# DUF559 domain-containing protein from Thermomonosporaceae: mutations in an antibody Fv and their predicted effect on binding

Target, DUF559 domain-containing protein: MGFPRPQTQVPAMGPRGERLYVDLGYEAFRVGLEYDGERHHTGRANRARDERRRRWLATEMGWEIIPVTKDFLARPVPYLEALLTALLQRGWNPDGTTMDHIATRLSRRRR

Starting antibody Fv, heavy (H:) and light (L:) chains, each numbered sequentially: VH: QVQLQQPGSELVRPGASVKLSCKASGYTVTNYFTHWVKQRPGQGLEWIGNINASEGILNYNEKFKRKATLTVDTSSNTAYMELSSLTSEDSAVYFCTVKFTIYWGQGTSVTVSS VL: DVVMTQTPLSLPVSLGDQASISCRSSQSLVFFGVPALLHWYLQKPGQSPKLLIYKVSNRFSGVPDRFSGSGSGTDFTLKISRVEAEDLGVYFCSQMFKGRVTFGGGTKLEIK

Predicted structure:
């Protein structure tokens, strides 16, 4: 769609020096996407751990983590707009051709 | 734990150049934007520019484009800023900062004196 | 470029007072529900800036809860509910957009 190619399982450092992983994202810009739809299903302990982890990533490691739910396939545009905004904020500098492609594709999907 | 080490001071002559270092620990310097910031005595903060070596990105504030040169040395995990053609207007504290301005070095005080 | 206008330049207070500091941006910093990269710092003499609030309203680790941030669009505010002696110094806001950073001009919080 004109976005940079994301990496899966992007490594990050945890609060005790352990290795954490962001599901999908861009290490250099500290922008990630993570599936949020099954966290509530897997139990309280796992959900609490995920919330502490995301807080650490945001506060200490500077990540912007976009939570992605089941409805991404049906309504992807809000997630892609958030992704675009976060990348631009953090210094992704696409050329005008790339921006035109993204803008056109987002406009078509809204219709 | 993220830490940025900068030398405390540099005394330089007008017209010379100086290369300021920002040694990173707790992360790999080439994978992140390192930003540089100037502060003259009693004045506010001015963004000079940034560098991300792994993405090949280099941005300068237009005011500093002919003054500052940003580089990174992977082997020493150190970011550098070279200031050229120094004048008294360049006498300031220079900070490096990373993680989208969350972590700051202690700053290097540059004094340009004849 | 985004210009950050910070007011007041000097804010004299008595200990225990509430303090309020404003930053206004020359263009909107909020898009598509993504928080602005708008941060607040305290700088004491001879020190580097220390982060207080990141992304408008989030307190950084170890920052007392008497500090709060708010705002959206172009208008952002830092509040200190009860000023203590350790809070004195110069406060700055910052923003990042397109990888470029600009700072507010600073607010000196000082005793009357």
């Amino acid at each position: 769609m004109g976005f940079p190619r994301p990496q899966t399982q992007v490594p990050a450092m945890g609060p005790r020096g352990e290795r954490l992983y962001v599901d999908l994202g861009y290490e250099a810009f500290r922008v990630g996407l993570e599936y949020d739809g099954e966290r509530h299903h897997t139990g309280r302990a796992n959900r609490a751990r995920d919330e502490r982890r995301r807080r650490w990533l945001a506060t200490e490691m500077g990540w912007e983590i976009i939570p992605v739910t089941k409805d991404f396939l049906a309504r992807p545009v809000p997630y892609l707009e958030a992704l675009l905004t976060a990348l631009l904020q953090r210094g992704w500098n696409p050329d005008g051709t790339t921006m035109d492609h993204i803008a056109t594709r987002l406009s078509r999907r809204r219709r | 734990q993220v830490q940025l080490q900068q030398p405390g001071s540099e005394l330089v002559r007008p017209g010379a150049s100086v290369k300021l270092s920002c040694k990173a620990s707790g992360y790999t310097v080439t994978n992140y934007f390192t930003h540089w910031v100037k502060q003259r005595p009693g004045q506010g903060l001015e963004w000079i520019g940034n560098i991300n070596a792994s993405e090949g990105i280099l941005n300068y504030n237009e005011k500093f484009k002919r003054k500052a040169t940003l580089t990174v040395d992977t082997s020493s995990n150190t970011a550098y800023m070279e200031l050229s053609s120094l004048t008294s207007e360049d006498s300031a504290v220079y900070f490096c900062t990373v993680k989208f301005t969350i972590y700051w070095g202690q700053g290097t005080s540059v004094t340009v004196s004849s | 470029d985004v210009v950050m206008t910070q007011t007041p330049l000097s804010l004299p207070v008595s200990l225990g007072d509430q303090a309020s500091i404003s930053c206004r941006s020359s263009q909107s910093l909020v898009f598509f529900g993504v928080p602005a990269l708008l941060h607040w710092y305290l700088q004491k003499p001879g020190q580097s800036p220390k982060l207080l609030i990141y992304k408008v309203s989030n307190r950084f680790s170890g920052v007392p809860d008497r500090f709060s941030g708010s705002g959206s669009g172009t208008d952002f505010t830092l509040k200190i509910s009860r000023v203590e002696a350790e809070d004195l110094g110069v406060y700055f806001c910052s923003q990042m957009f397109k990888g470029r950073v600009t700072f507010g001009g600073g607010t000196k919080l000082e005793i009357k």

Every structure and outcome reported here was computed, not measured in a laboratory.

## 1. L:V34L

The first variant carried one mutation in CDR-L1, L:V34L. It was far less likely to bind than the starting design, by the model, so the starting design remained the current lead. There, L:Val34 lay against target Ala82 and Thr85. The variant gave no reliable placement on the target, so its contacts cannot be compared. Leucine is only slightly larger than valine and equally nonpolar, and the contacts do not explain so large a drop.

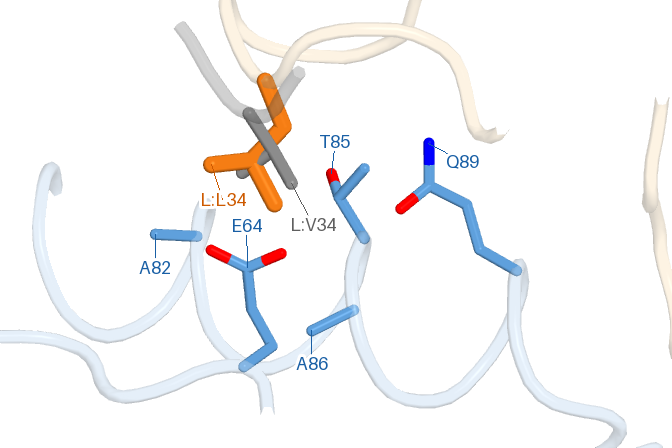
Close-up of L:V34L with target Glu64, Ala82, Thr85, Ala86 and Gln89; the old side chain is gray, the new one orange and the target's residues blue. These views use one predicted model apiece and draw its polar contacts as dashes; some don't hold up in repeat predictions, and the text doesn't count them.

## 2. H:Y103H/L:V34S/L:K98N

This variant combined mutations in CDR-H3, CDR-L1 and CDR-L3: H:Y103H, L:V34S and L:K98N. The model made it far less likely to bind, and the lead was unchanged. H:Tyr103 had rested on target Glu60 and hydrogen-bonded to both its side chain and its backbone; L:Val34 had touched Ala82 and Thr85; L:Lys98 had paired backbone to backbone with Leu88 and Gln89. No trustworthy pose emerged. Serine's small, polar side chain probably suits the nonpolar contact with Ala82 less well, but the three effects cannot be separated.

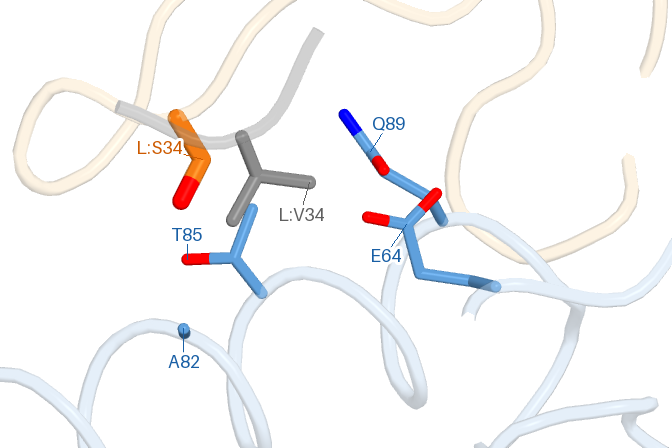
Close-up of L:V34S with target Glu64, Ala82, Thr85 and Gln89.

## 3. H:N52Q/H:K99I/L:K98R

Here the mutations were H:N52Q in CDR-H2, H:K99I in CDR-H3 and L:K98R in CDR-L3. The variant was far more likely to bind, by the model, and all three mutations were carried forward in the new current lead. H:Gln52 settled against target Ala28, which H:Asn52 had only grazed. H:Ile99 kept the contact with Met61. L:Arg98 kept backbone pairing with Leu88 and added hydrogen bonds to Asn93 and the backbone of Pro94. Elsewhere, H:Val2 reached Met61 and L:Ser61 hydrogen-bonded to Glu60. One likely contributor is the loss of positive H:Lys99 from beside positive Arg30, though no mutation was tested alone.

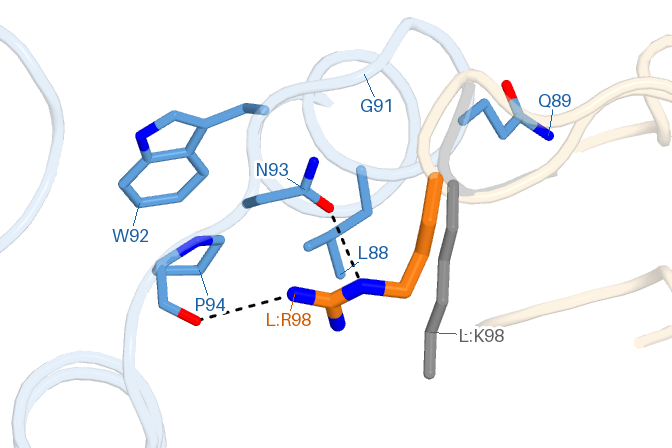
Close-up of L:K98R with target Leu88, Gln89, Gly91, Trp92, Asn93 and Pro94.

## 4. H:I102Y/L:F60W/L:R98Y

Three aromatic residues were introduced: H:I102Y in CDR-H3, L:F60W in CDR-L2 and L:R98Y in CDR-L3. Predicted binding was essentially unchanged, and the current lead stayed in place. H:Tyr102 gained contact with target Gly62, where H:Ile102 had made only marginal contacts, and L:Trp60 stayed against Glu60 as L:Phe60 had. L:Tyr98 kept the backbone pairing with Leu88 and lay against that residue, but lost the hydrogen bonds to Asn93 and Pro94. The bond from L:Ser61 to Glu60 also disappeared. These gains and losses may have offset one another.

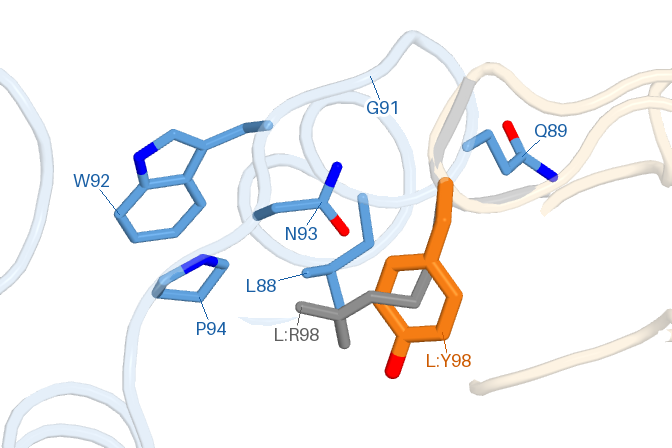
Close-up of L:R98Y with target Leu88, Gln89, Gly91, Trp92, Asn93 and Pro94.

## 5. H:N31E

The single mutation H:N31E changed a CDR-H1 residue. The variant was predicted to bind more weakly than the current lead, which was kept. H:Asn31 had lightly touched target Glu27 and Ala28. H:Glu31 instead placed a negative charge near negative Glu27, and repulsion between them probably accounts for the loss.

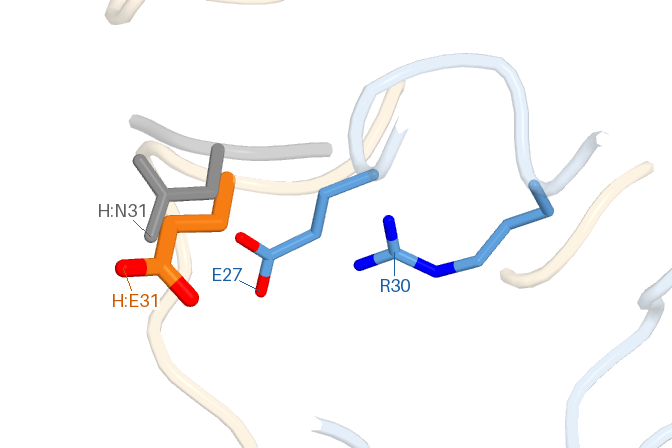
Close-up of H:N31E with target Glu27 and Arg30.

## 6. L:R98L

L:R98L, in CDR-L3, was tested alone. By the model it was about as likely to bind as the current lead, and it was not adopted. L:Leu98 retained the backbone pairing with target Leu88 and added contact with that residue's side chain, while the hydrogen bonds of L:Arg98 to Asn93 and the Pro94 backbone were lost. H:Glu55 gained contact with Phe29, and L:Ser61 lost its bond to Glu60. Nonpolar contact with Leu88 may compensate for the missing polar contacts.

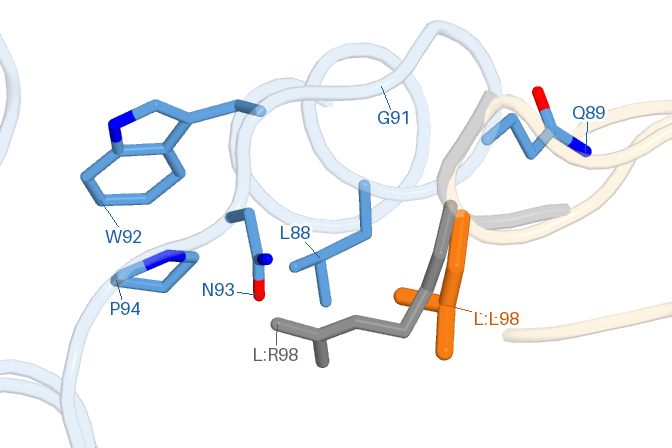
Close-up of L:R98L with target Leu88, Gln89, Gly91, Trp92, Asn93 and Pro94.

## 7. H:N31D/L:A36S/L:L37Y

This variant joined H:N31D in CDR-H1 to two CDR-L1 mutations, L:A36S and L:L37Y. It was far less likely to bind, by the model, and the lead did not change. In the lead, H:Asn31 lightly touched target Glu27 and Ala28, L:Ala36 made slight contact with Gln89, and L:Leu37 lay against Gln89. The variant had no dependable pose to compare. An acid at H:31 would again sit near Glu27, a plausible handicap, but the share of each mutation is unknown.

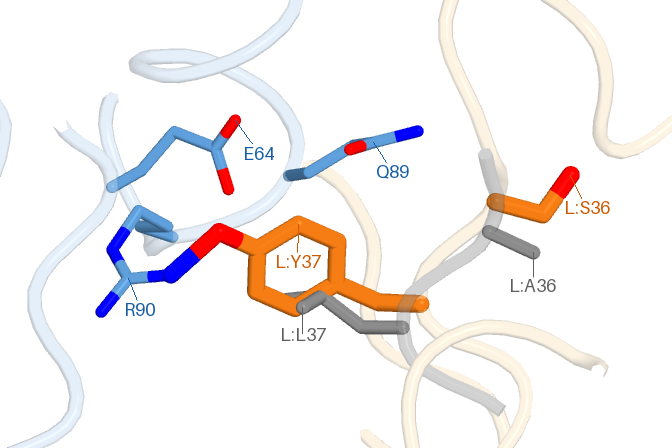
Close-up of L:L37Y and L:A36S with target Glu64, Gln89 and Arg90.

## 8. L:G99K

In CDR-L3, L:G99K replaced the smallest residue with a long, charged one. The variant was less likely to bind, by the model, and the current lead was retained. L:Gly99 had paired backbone to backbone with target Gln89. In the variant the antibody adopted a different pose, and L:Lys99 held no lasting contact with the target. The added bulk probably does not fit where glycine sat.

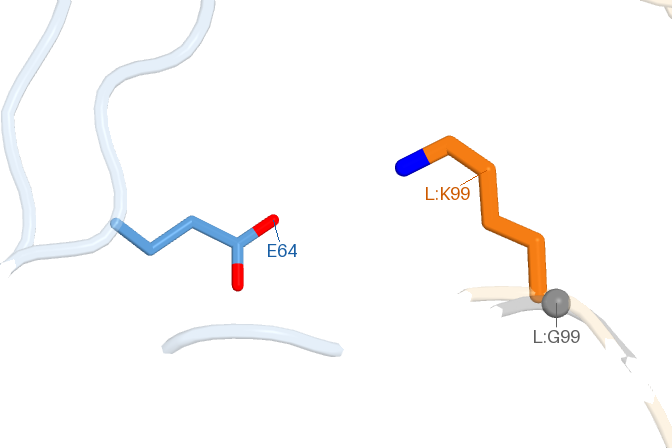
Close-up of L:G99K with target Glu64, the old binder laid onto the new pose.

## 9. L:L37M

The mutation L:L37M, in CDR-L1, was made alone. The variant was predicted to bind more tightly, and L:Met37 was carried forward in the new current lead. L:Leu37 had rested on target Gln89 only; L:Met37 touched both Gln89 and Arg90. H:Phe100 also gained contact with Gly62. Methionine's longer, unbranched side chain probably helps it reach the second residue.

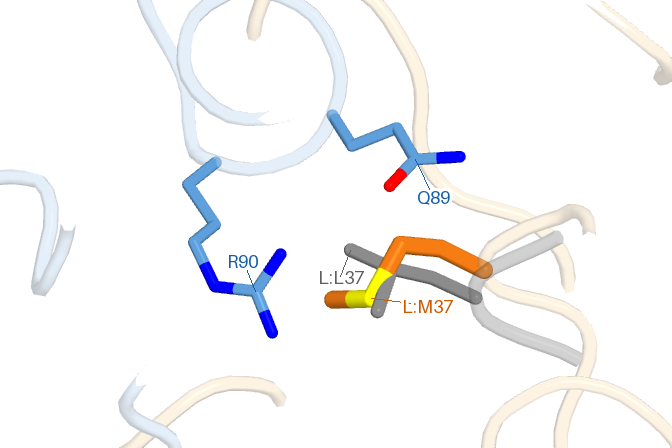
Close-up of L:L37M with target Gln89 and Arg90.

## 10. H:I102K/L:V34L/L:F60N

The next variant carried H:I102K in CDR-H3, L:V34L in CDR-L1 and L:F60N in CDR-L2. It was more likely to bind, by the model, and became the current lead with all three mutations. H:Ile102 had only brushed target Thr59 and Gly62; H:Lys102 formed a salt bridge with Glu60, hydrogen-bonded to the backbone of Thr59 and lay against both residues. L:Leu34 touched Ala82 as well as Thr85. L:Asn60 gave up most of the contact that L:Phe60 had made with Thr59 and Glu60, while L:Phe32 gained Leu84. The opposite charges of H:Lys102 and Glu60 probably helped, although the mutations were not separated.

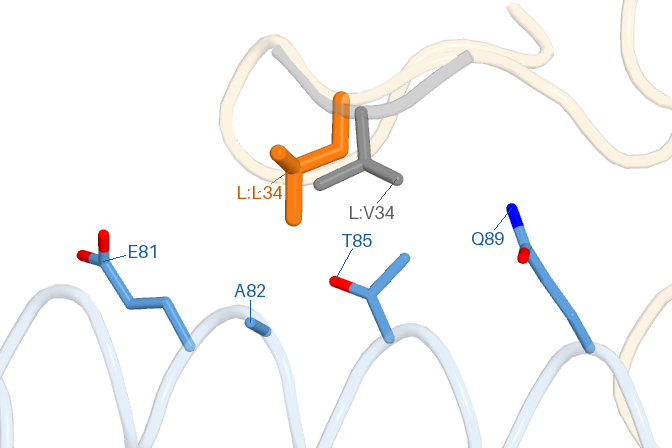
Close-up of L:V34L with target Glu81, Ala82, Thr85 and Gln89.

## 11. H:Y32H/H:Q52E/H:F100L

One mutation fell in each heavy-chain CDR: H:Y32H, H:Q52E and H:F100L. The result was a variant far less likely to bind, by the model, and the lead stood. H:Tyr32 had lain against target Arg30 and Met61, H:Gln52 against Ala28, and H:Phe100 against Arg30, Gly62 and Arg90. The pose shifted and none of the three new residues kept a stable contact. H:Asn31 and H:Glu55 also lost Glu27 and Ala28, respectively. Losing the aromatic ring of H:Phe100 may have contributed, but the combination hides its share.

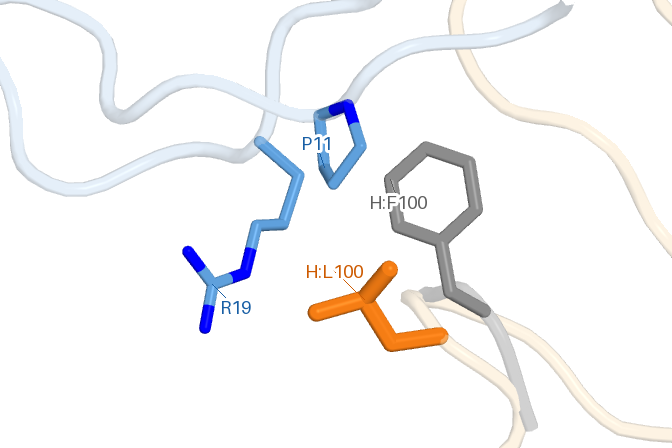
Close-up of H:F100L with target Pro11 and Arg19, the old binder laid onto the new pose.

## 12. H:Q52M/H:K102R/L:M37Q

The mutations were H:Q52M in CDR-H2, H:K102R in CDR-H3 and L:M37Q in CDR-L1. Predicted binding was far weaker, and the current lead was kept. H:Met52 touched target Phe29 as well as Ala28. H:Arg102 hydrogen-bonded to the backbones of Ala58 and Thr59 but lost the lysine's salt bridge with Glu60. L:Gln37 stayed against Gln89 and exchanged its packing on Arg90 for a hydrogen bond. H:Asn31 lost Glu27 and H:Tyr32 lost Met61. With so many contacts surviving, the size of the drop is not well explained.

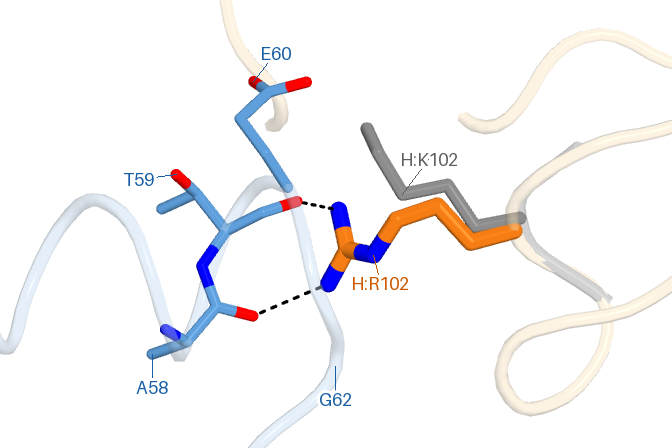
Close-up of H:K102R with target Ala58, Thr59, Glu60 and Gly62.

## 13. H:Q52L/H:K102I/L:P35N

This variant contained H:Q52L in CDR-H2, H:K102I in CDR-H3 and L:P35N in CDR-L1. It was less likely to bind than the current lead, by the model, and was not carried forward. H:Leu52 still lay against target Ala28, and L:Asn35 preserved the backbone hydrogen bond to Gln89. H:Ile102, however, only skimmed Thr59 and Gly62, without the lysine's salt bridge to Glu60. Contacts from H:Asn31 to Glu27 and L:Ser61 to Glu60 were also lost. Removing the positive charge opposite Glu60 is a likely contributor, not an isolated cause.

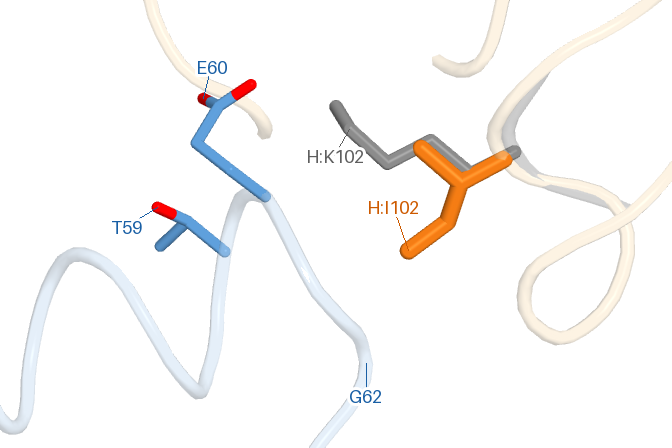
Close-up of H:K102I with target Thr59, Glu60 and Gly62.

## 14. L:F31M

L:F31M was a single mutation in CDR-L1. The model showed no meaningful change in binding, and the current lead remained. L:Phe31 had contacted target Leu84, Thr85 and Leu88; L:Met31 kept the two leucines but not Thr85. H:Asn31 also lost Glu27. Both side chains are large and nonpolar, which probably explains why the exchange was tolerated.

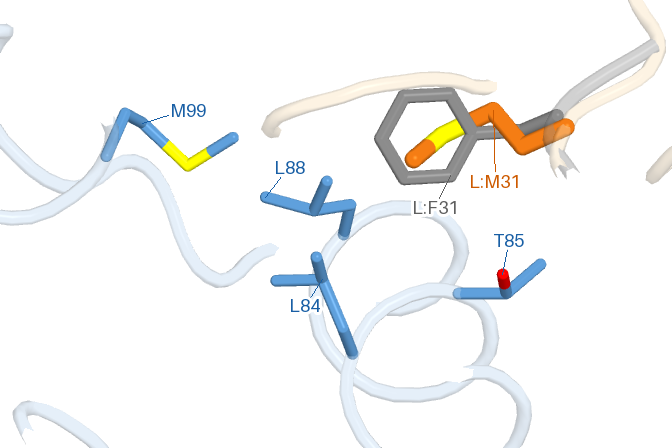
Close-up of L:F31M with target Leu84, Thr85, Leu88 and Met99.

## 15. H:F100L/H:K102I/L:M37L

Two CDR-H3 mutations, H:F100L and H:K102I, were combined with L:M37L in CDR-L1. The variant was predicted to bind more weakly, leaving the lead unchanged. H:Leu100 kept target Gly62 and Arg90 but lost Arg30. H:Ile102 lost the salt bridge to Glu60, and L:Leu37 touched Gln89 but no longer Arg90. The contact of H:Gln52 with Ala28 and the bond of L:Ser61 to Glu60 also went. The smaller contact surface and missing charge pair probably both matter, in unknown proportion.

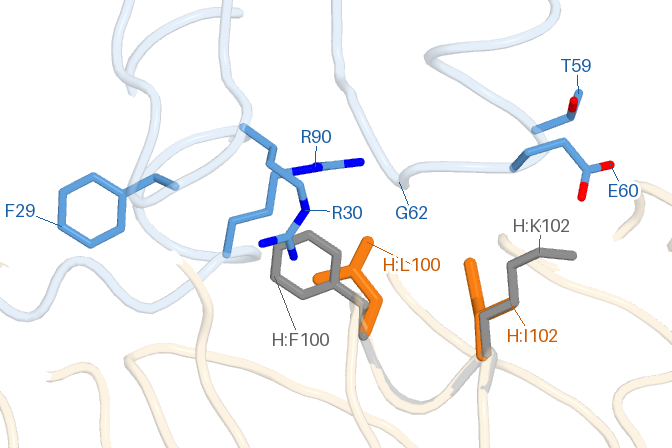
Close-up of H:F100L and H:K102I with target Phe29, Arg30, Thr59, Glu60, Gly62 and Arg90.

## 16. H:I99K/L:P35S/L:M37Y

The mutations here were H:I99K in CDR-H3 with L:P35S and L:M37Y in CDR-L1. This variant was far less likely to bind, by the model, and the current lead was kept. H:Ile99 had lain against target Met61, L:Pro35 had made a backbone hydrogen bond to Gln89, and L:Met37 had touched Gln89 and Arg90. No reliable pose was produced. A lysine at H:99 would probably again bring positive charge close to Arg30, but the other mutations may share the blame.

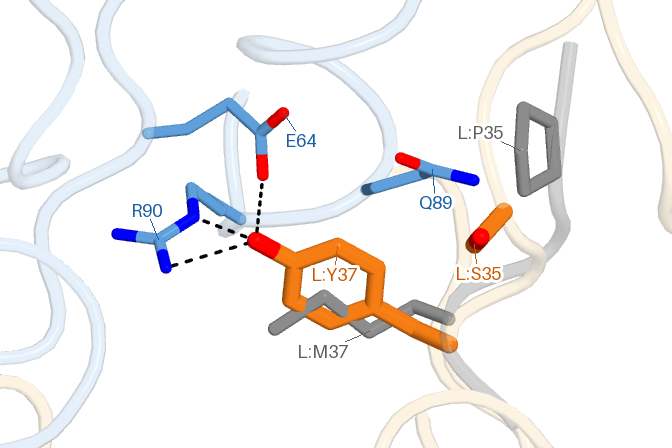
Close-up of L:M37Y and L:P35S with target Glu64, Gln89 and Arg90.

## The best design

The best design was the variant from section 10. It differs from the starting design by H:N52Q, H:K99I, H:I102K, L:V34L, L:L37M, L:F60N and L:K98R, and is far more likely to bind, by the model.

Best design: VH: QVQLQQPGSELVRPGASVKLSCKASGYTVTNYFTHWVKQRPGQGLEWIGNIQASEGILNYNEKFKRKATLTVDTSSNTAYMELSSLTSEDSAVYFCTVIFTKYWGQGTSVTVSS VL: DVVMTQTPLSLPVSLGDQASISCRSSQSLVFFGLPAMLHWYLQKPGQSPKLLIYKVSNRNSGVPDRFSGSGSGTDFTLKISRVEAEDLGVYFCSQMFRGRVTFGGGTKLEIK

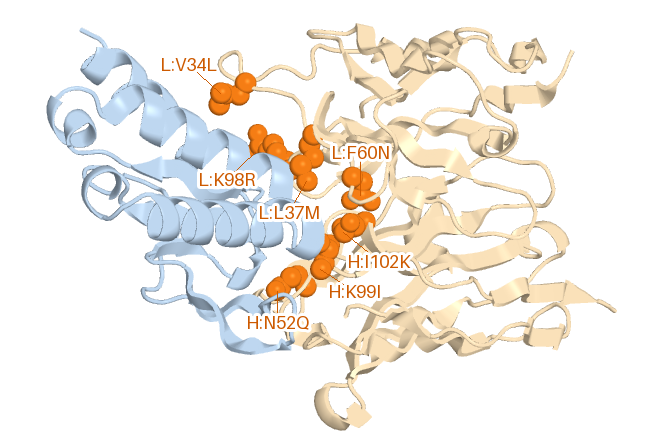
The whole final complex, target pale blue and binder pale orange, with the side chains that differ from the start as orange spheres.

## What this target wants from a binder

The predictions favor matching charge to each part of the site. Near target Glu60, they favor lysine at H:102: isoleucine there accompanied weaker predictions twice, and arginine once, always with other mutations. Near Arg30, they favor a nonpolar residue at H:99, where isoleucine meets Met61; lysine fared poorly, though never in isolation. Near Glu27, they favor uncharged asparagine at H:31. Glutamate there was unfavorable on its own.

Size and shape matter too. Methionine at L:37, beside Gln89 and Arg90, has the clearest support, since it improved the prediction alone; tyrosine and glutamine appeared only in losing combinations. Large nonpolar residues suit L:31, near Leu84 and Leu88. The predictions also favor keeping phenylalanine at H:100 and glycine at L:99, the latter backed by a single mutation.

Other positions call for caution. L:98 tolerated leucine alone and tyrosine in combination, so its arginine is not essential in the model. Leucine at L:34 failed alone in the starting design yet belongs to the best one, so its value appears to depend on its surroundings. Glutamine at H:52 is favored over the alternatives tried, but only by combined variants.